The target was a bacterial OB-fold domain-containing protein from Chitinophaga.

Target sequence: MKQLLTSILLFTTVAFVIPPQEQLTVGEVLRKARQLDRDSTTVQLIGYITGKVSKGLYKFEDKTAEIKVYIDDNYLPAKPFDDRIQMVVYAWVQYEQNKPVTLRANRLVTEF

Starting nanobody, numbered sequentially along the chain: EVQLVESGGGLVQAGGSLRLSCAASGFTVEFSRMGWYRQAPGKQRVVVASILTIRITSYANSVKGRFTISRDNAKNTVYLQMNSLKPEDTAVYYCARIRWVNLKEEPSWGQGTQVTVSS

This is the structural model for those sequences.
């Protein structure tokens, strides 16, 4: 009983200490946006940055959909990149009723 | 060499319809972000409609519900179906391939086709 509980606690502790980053498609983020925002989940998206909407706001697409992503200047790659380089974005989901879903990058955007 | 050739423009009465075509060569439409732009006399060229490689479309508010962008990958051609045309739609319409390079939009343009909508 105590050995089994100790083993369960060790596995449970490892899972809680290093929460898996949810690698999701843009389409999945759009469907789950309210829950992802409510839970403050960091999502990992792999895709392309294809345009700038306004200062700090970019278009991001993968094979499923397009979404707008806030990326602070200090999170942009220092190296030049273009719309054919696959990028990795880690972001919070920003859900608000009656508004388009957006993302906010929370770490450096990198090449995949 | 990249070439875009627009066709299908003309004179039409208000409420009418036109279908614009853009024949592309030197690149593959299927793997490109494509758009239709228009430029009225004395105005800046503005986006009207766009289509992503995955066929997700976007429209200017002034044309939503009236215009439809589509493509035929086998013909390497992009279309703009324009319905319920208004005199304010009068412009030269340009097909474009859109790249984004080093934080800059880099369009490649066709020669344009004139659309004139009479009241």
């Amino acid at each position: 009983m105590k050995q089994l509980l100790t083993s369960i606690l060790l596995f449970t502790t490892v899972a809680f200490v290093i929460p898996p980053q949810e690698q999701l498609t843009v389409g999945e983020v759009l469907r789950k946006a309210r829950q992802l925002d409510r839970d403050s989940t960091t999502v990992q998206l792999i895709g392309y940055i294809t345009g700038k909407v306004s200062k700090g706001l970019y278009k991001f697409e993968d094979k499923t959909a397009e979404i707008k992503v806030y990326i602070d200047d200090n999170y942009l790659p220092a190296k030049p990149f273009d719309d054919r380089i696959q990028m990795v974005v880690y972001a919070w989901v920003q859900y608000e009723q009656n508004k388009p879903v957006t993302l906010r990058a929370n770490r450096l955007v990198t090449e995949f | 060499e990249v070439q875009l050739v627009e066709s299908g423009g003309g004179l039409v009465q208000a409420g009418g319809s036109l279908r614009l075509s853009c024949a592309a060569s030197g690149f593959t439409v299927e793997f490109s972000r494509m758009g239709w732009y228009r430029q009225a006399p004395g105005k800046q060229r503005v986006v009207v409609a766009s289509i992503l490689t995955i066929r997700i479309t976007s429209y200017a508010n002034s044309v939503k519900g009236r215009f439809t962008i589509s493509r035929d990958n086998a013909k390497n051609t992009v279309y703009l179906q324009m319905n319920s045309l208004k005199p304010e739609d009068t412009a030269v319409y340009y097909c474009a391939r859109i790249r984004w390079v080093n934080l800059k939009e880099e369009p490649s343009w066709g020669q344009g086709t004139q659309v004139t909508v009479s009241s």

All structures here were computer models of the target with its binder, and the binding outcomes were predicted from them rather than measured.

## Mutant 1: R33K/N102D

The paired replacements R33K/N102D gave a large predicted loss against the starting design, which served as the first baseline. In that design, R33 in CDR1 lay against target T50 and D83 and formed salt bridges with E61 and D83, while N102 in CDR3 made a backbone-to-backbone hydrogen bond with target F81. The mutant could not be placed reliably on the target. Lysine keeps arginine's charge but lacks its broad, flat tip, and aspartate adds a negative charge near an acidic surface, so either change could have been responsible.

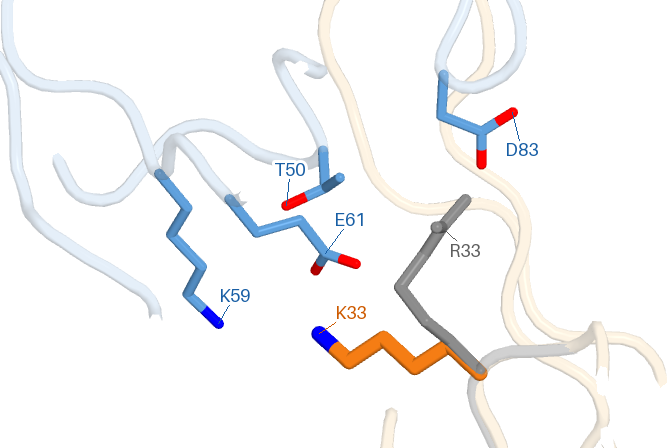
R33K near target T50, K59, E61 and D83, with the mutant laid onto the earlier pose, the old side chain in gray, the new one in orange and target residues in blue. In every panel, a dashed line is a polar contact in that particular model; the discussion ignores those that don't recur across predictions.

## Mutant 2: N102V

N102V was predicted to be severely damaging. The baseline's hydrogen bond to target F81 used the backbone of N102, which valine could in principle also supply, yet no dependable binding pose emerged. Asparagine may have supported a loop shape that the branched valine could not. A residue that binds through its backbone can still depend on its side chain.

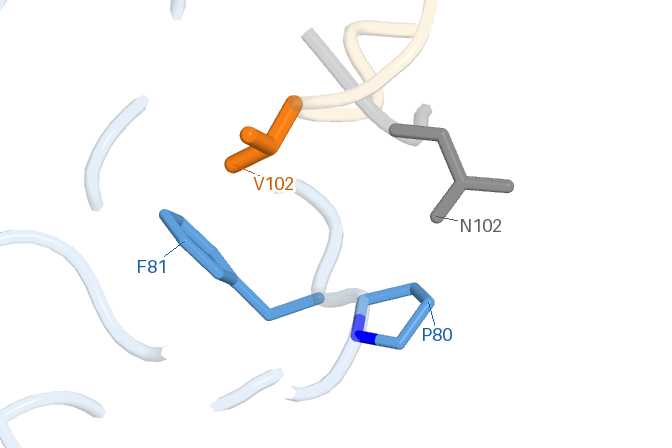
N102V beside target P80 and F81.

## Mutant 3: R33S/N102I

For R33S/N102I, the predicted effect was strongly negative, and the modeled complex was too uncertain to interpret. Serine is too short, and lacks the charge, to reproduce the salt bridges from binder R33 to target E61 and D83. Isoleucine branches next to the backbone, as valine does, so the replacement at 102 might have been enough to cause the loss.

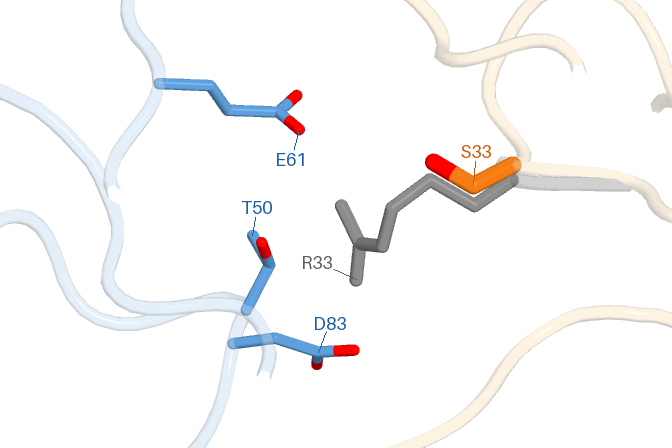
R33S superimposed on the earlier pose, with target T50, E61 and D83.

## Mutant 4: R99K

R99K, in CDR3, brought a large predicted loss. Binder R99 had formed salt bridges with D82 and D83 in a target loop and rested against D83 and R84, despite sharing the latter's charge. With lysine, the binder found no convincing position. Positive charge alone was apparently insufficient, perhaps because arginine's wider guanidinium group could span the neighboring aspartates.

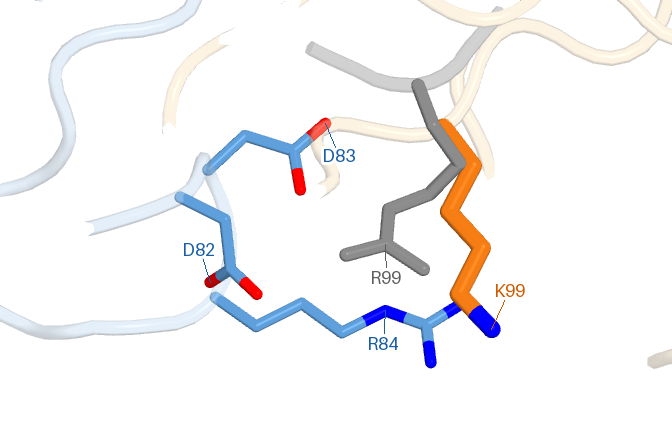
R99K laid onto the earlier pose, alongside target D82, D83 and R84.

## Mutant 5: V101I

V101I was predicted to be advantageous, and this mutant became the baseline. At this CDR3 position, both valine and isoleucine sat against target D82. Isoleucine keeps valine's branching and adds a carbon, so it may have filled the existing contact more snugly without disturbing the loop.

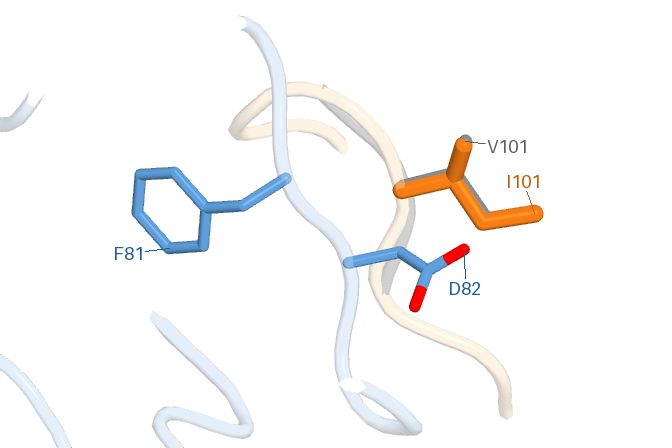
V101I next to target F81 and D82.

## Mutant 6: I54L

The CDR2 replacement I54L had a negative predicted effect. Isoleucine had touched target K63 and A65, whereas leucine kept only K63, and nearby binder L52 lost its contact with target E66. Since the two side chains are equal in size and similarly hydrophobic, the position of the branch probably mattered.

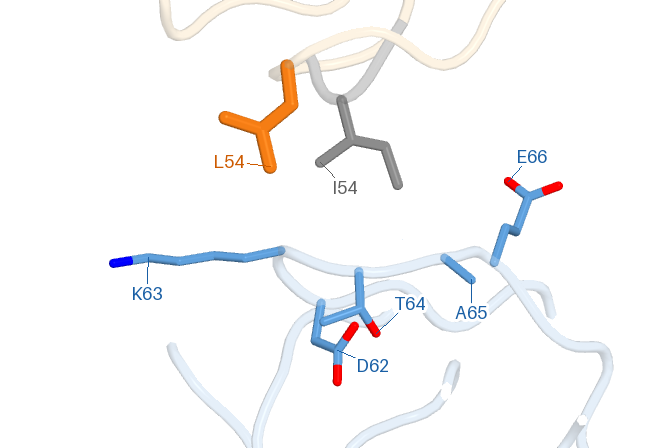
I54L with the target stretch from D62 to E66.

## Mutant 7: I54P/W100F

Together, I54P/W100F were predicted to be damaging. Proline made no lasting contact where I54 had met target K63 and A65. In CDR3, W100 had covered target I49, T50, G51, Y58, F81 and D83. Phenylalanine exchanged F81 for K52 and preserved the backbone hydrogen bonding to D83.

Elsewhere, binder L52 parted from target E66. Binder R33 traded its salt bridge with target D83 for one with E66, hydrogen-bonded to T50 instead of packing against it, and approached the positively charged K59. Disruption of CDR2 by proline was a plausible cause, although this mutant could not separate the two replacements.

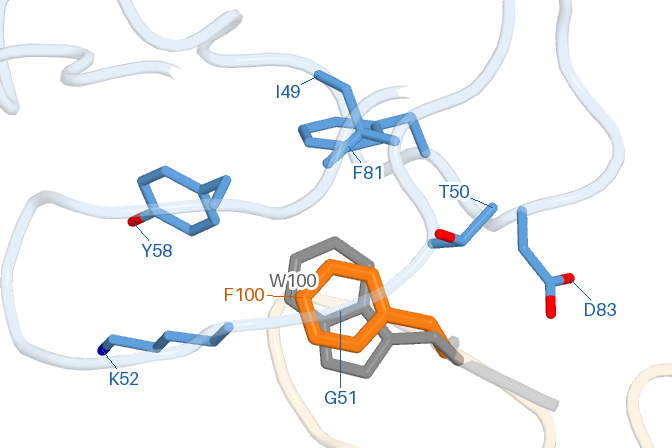
W100F among target I49, T50, G51, K52, Y58, F81 and D83.

## Mutant 8: R33T

R33T produced a predicted loss. Arginine had lain against target T50 and D83 and paired with the charge of D83, while the short, neutral threonine held no stable contact. Changed on its own here, binder position 33 appeared to need the reach and charge that arginine provided.

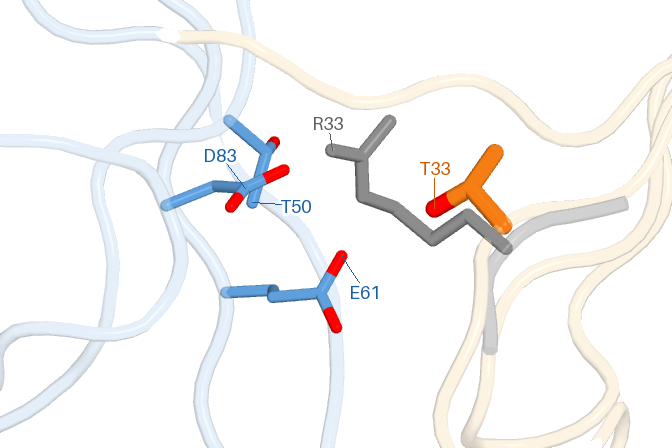
R33T with target T50, E61 and D83.

## Mutant 9: W100Y

W100Y was predicted to be tolerated, with little change either way, and the baseline kept tryptophan. Tyrosine gave up target Y58 and F81 and picked up K52, while retaining I49, T50, G51 and D83, including the backbone hydrogen bonding. Target G51 has no side chain, which likely left a flat spot on the strand where different aromatic rings could lie.

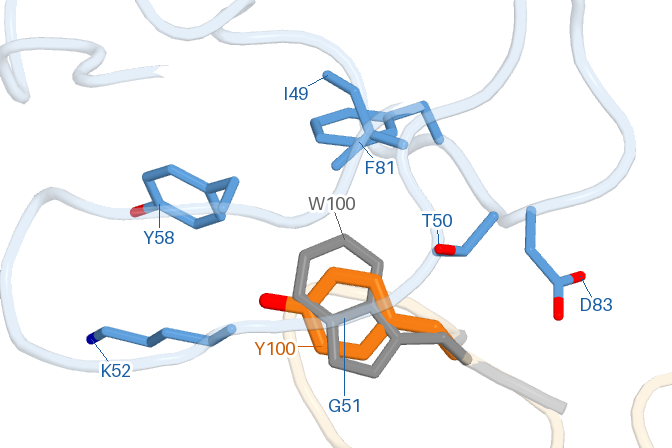
W100Y amid target I49 to K52, Y58, F81 and D83.

## Mutant 10: S32Y

With S32Y in CDR1 came a predicted gain, and the replacement joined V101I in the baseline. Serine had made no consistent contact, but tyrosine reached target R84. The backbone of binder F31 also gained a hydrogen bond to R84, and binder R33 gained one to the backbone of target T50. Meanwhile, binder R97 and R99 no longer held their positive charges close to that of target R84. Aromatic rings pair well with arginine, so tyrosine may have both added packing and steered R84 away from repulsion.

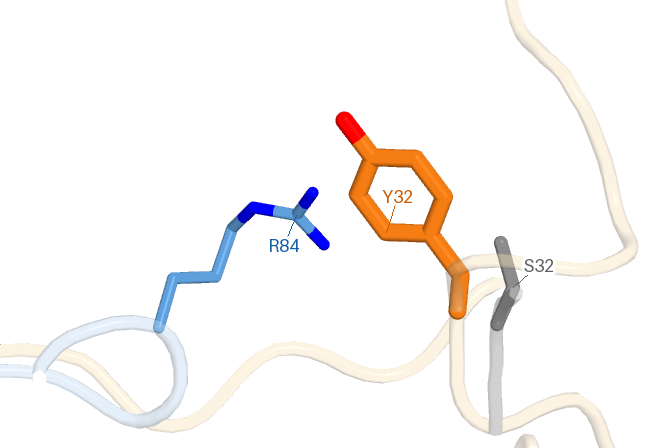
S32Y and target R84.

## Mutant 11: I101M

The predicted effect of I101M was negative. Methionine lay against target D82 just as isoleucine had, so the contacts did not explain the difference. Its longer, more flexible chain may have been costlier to hold in place.

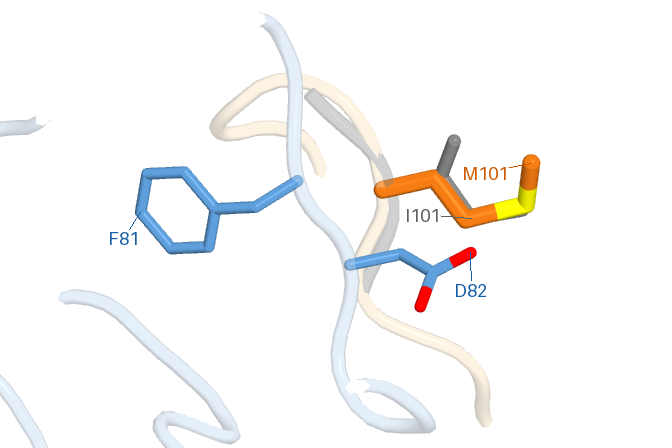
I101M beside target F81 and D82.

## Mutant 12: Y32E/I54E

Y32E/I54E was predicted to be highly damaging. Binder Y32 had leaned on target R84 and binder I54 on target K63, so glutamates might seem natural partners, but the mutant had no trustworthy pose. Both basic target residues have acidic neighbors, D82 and D83 for R84, and E61 and D62 for K63. Repulsion from these, along with lost packing, could have outweighed any attraction.

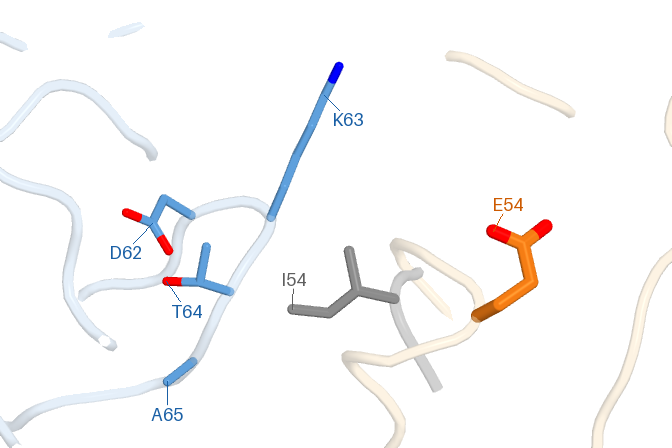
I54E with target D62, K63, T64 and A65.

## Mutant 13: I98H/W100F

I98H/W100F yielded a predicted gain, and both CDR3 replacements entered the baseline. Histidine, like isoleucine before it, only grazed target D83. Phenylalanine let go of target F81 but kept I49, T50, G51, K52, Y58 and D83, as well as the backbone hydrogen bonding to D83.

Further along the loop, binder L103 now met target Y58, and binder E105 hydrogen-bonded to the backbone of target K52. CDR3 may therefore have settled more closely against the target's strands. Neither replacement was tested alone, so the credit belonged to the pair.

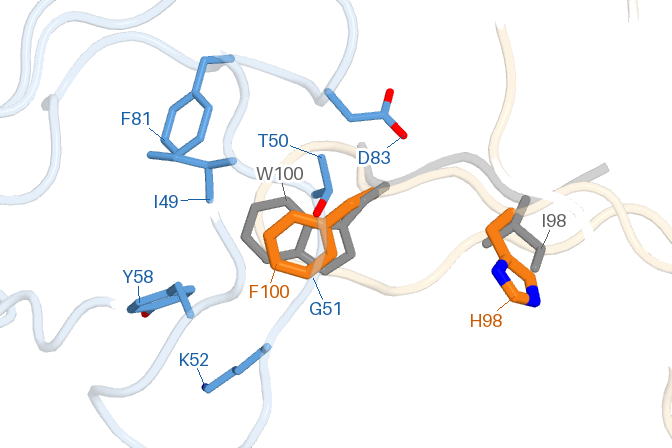
I98H/W100F with target I49 to K52, Y58, F81 and D83.

## Mutant 14: I54E

On its own, I54E had a strongly negative predicted effect. Isoleucine had nestled against target K63 and T64, whereas glutamate found no steady partner. Binder R33 also lost its packing on target T50 and its salt bridge to D83, suggesting a disturbance beyond CDR2. Taken with leucine and proline, this pointed to a preference for isoleucine's shape as well as its nonpolar character.

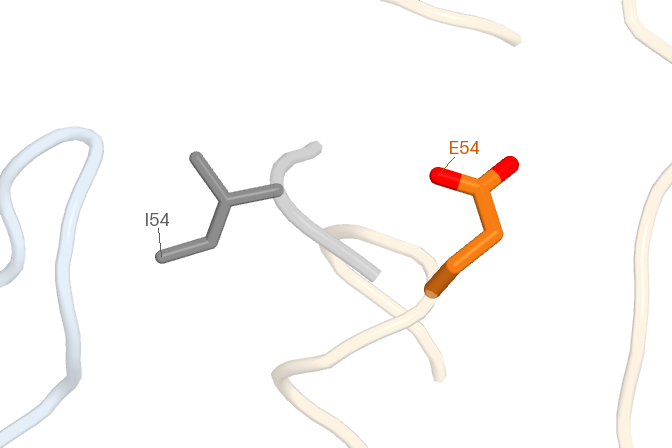
I54E, with the previous binder laid onto the new pose and no target residues drawn.

## Mutant 15: H98D/N102D

H98D/N102D led to a large predicted loss. In the baseline, H98 had brushed target D83 and N102 had bonded to the backbone of target F81; the mutant's placement was too uncertain to assign contacts. Added negative charge near target D82 and D83 was one possible cause. Another was the removal of N102, since every mutant lacking it had fared far worse than its baseline.

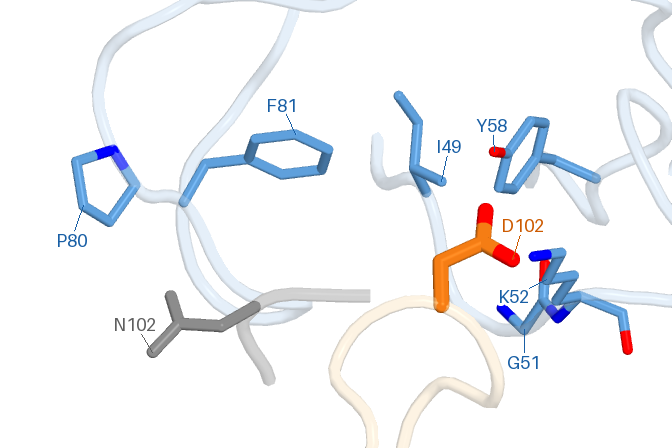
N102D superimposed on the earlier pose, with target I49, G51, K52, Y58, P80 and F81.

## Mutant 16: L52N

The predicted effect of L52N in CDR2 was neutral, and the baseline was retained. Leucine had only skimmed target E61 and E66, while asparagine hydrogen-bonded to both and packed against E61. Binder I56 also reached target E66. However, binder R33 lost its packing on target T50 and its salt bridge to D83, and came near the like charge of K59. The new interactions seemed to be offset by those given up.

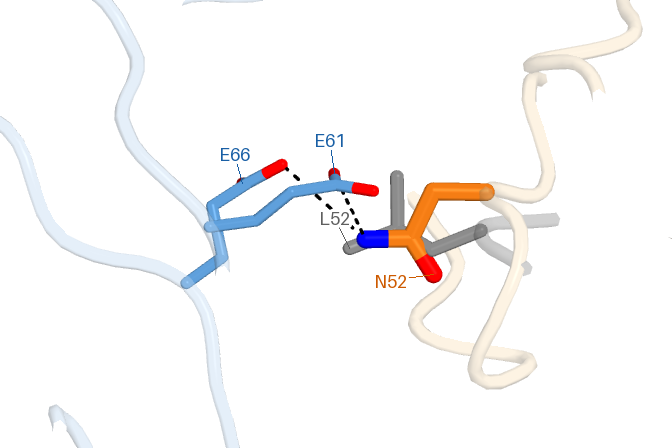
L52N beside target E61 and E66.

## What the predictions favored

The best design was mutant 13, carrying S32Y/I98H/W100F/V101I, with a large predicted gain over the start and a confidently modeled interface.

Final sequence: EVQLVESGGGLVQAGGSLRLSCAASGFTVEFYRMGWYRQAPGKQRVVVASILTIRITSYANSVKGRFTISRDNAKNTVYLQMNSLKPEDTAVYYCARHRFINLKEEPSWGQGTQVTVSS

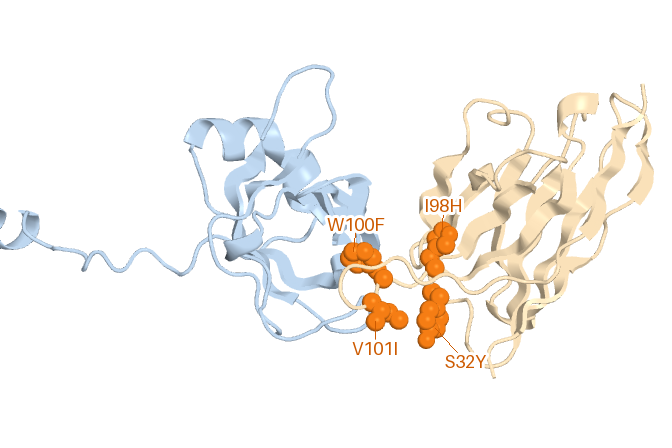
The whole final complex, with the target in pale blue, the binder in pale orange and the side chains that differ from the start as orange spheres.

The predictions favored a binder whose CDR3 covered both the target's I49 to K52 strand and its F81 to R84 loop. That meant arginine at binder position 99 for target D82 and D83, an aromatic ring at 100 over the strand, isoleucine at 101 and asparagine at 102. The ring could vary, with F100 alongside H98 in the best design, and binder L103 and E105 extended the contact. In CDR1, the models preferred tyrosine at 32 against target R84 and arginine at 33 reaching target T50, E61 and D83. In CDR2, they preferred isoleucine at 54 against target K63, while position 52 accepted either leucine or asparagine.

The changes to avoid, by these predictions, were shortening binder R33 or R99, replacing N102, reshaping I54 or I101, and introducing acidic side chains opposite this largely acidic site, even where a target lysine or arginine lay nearby.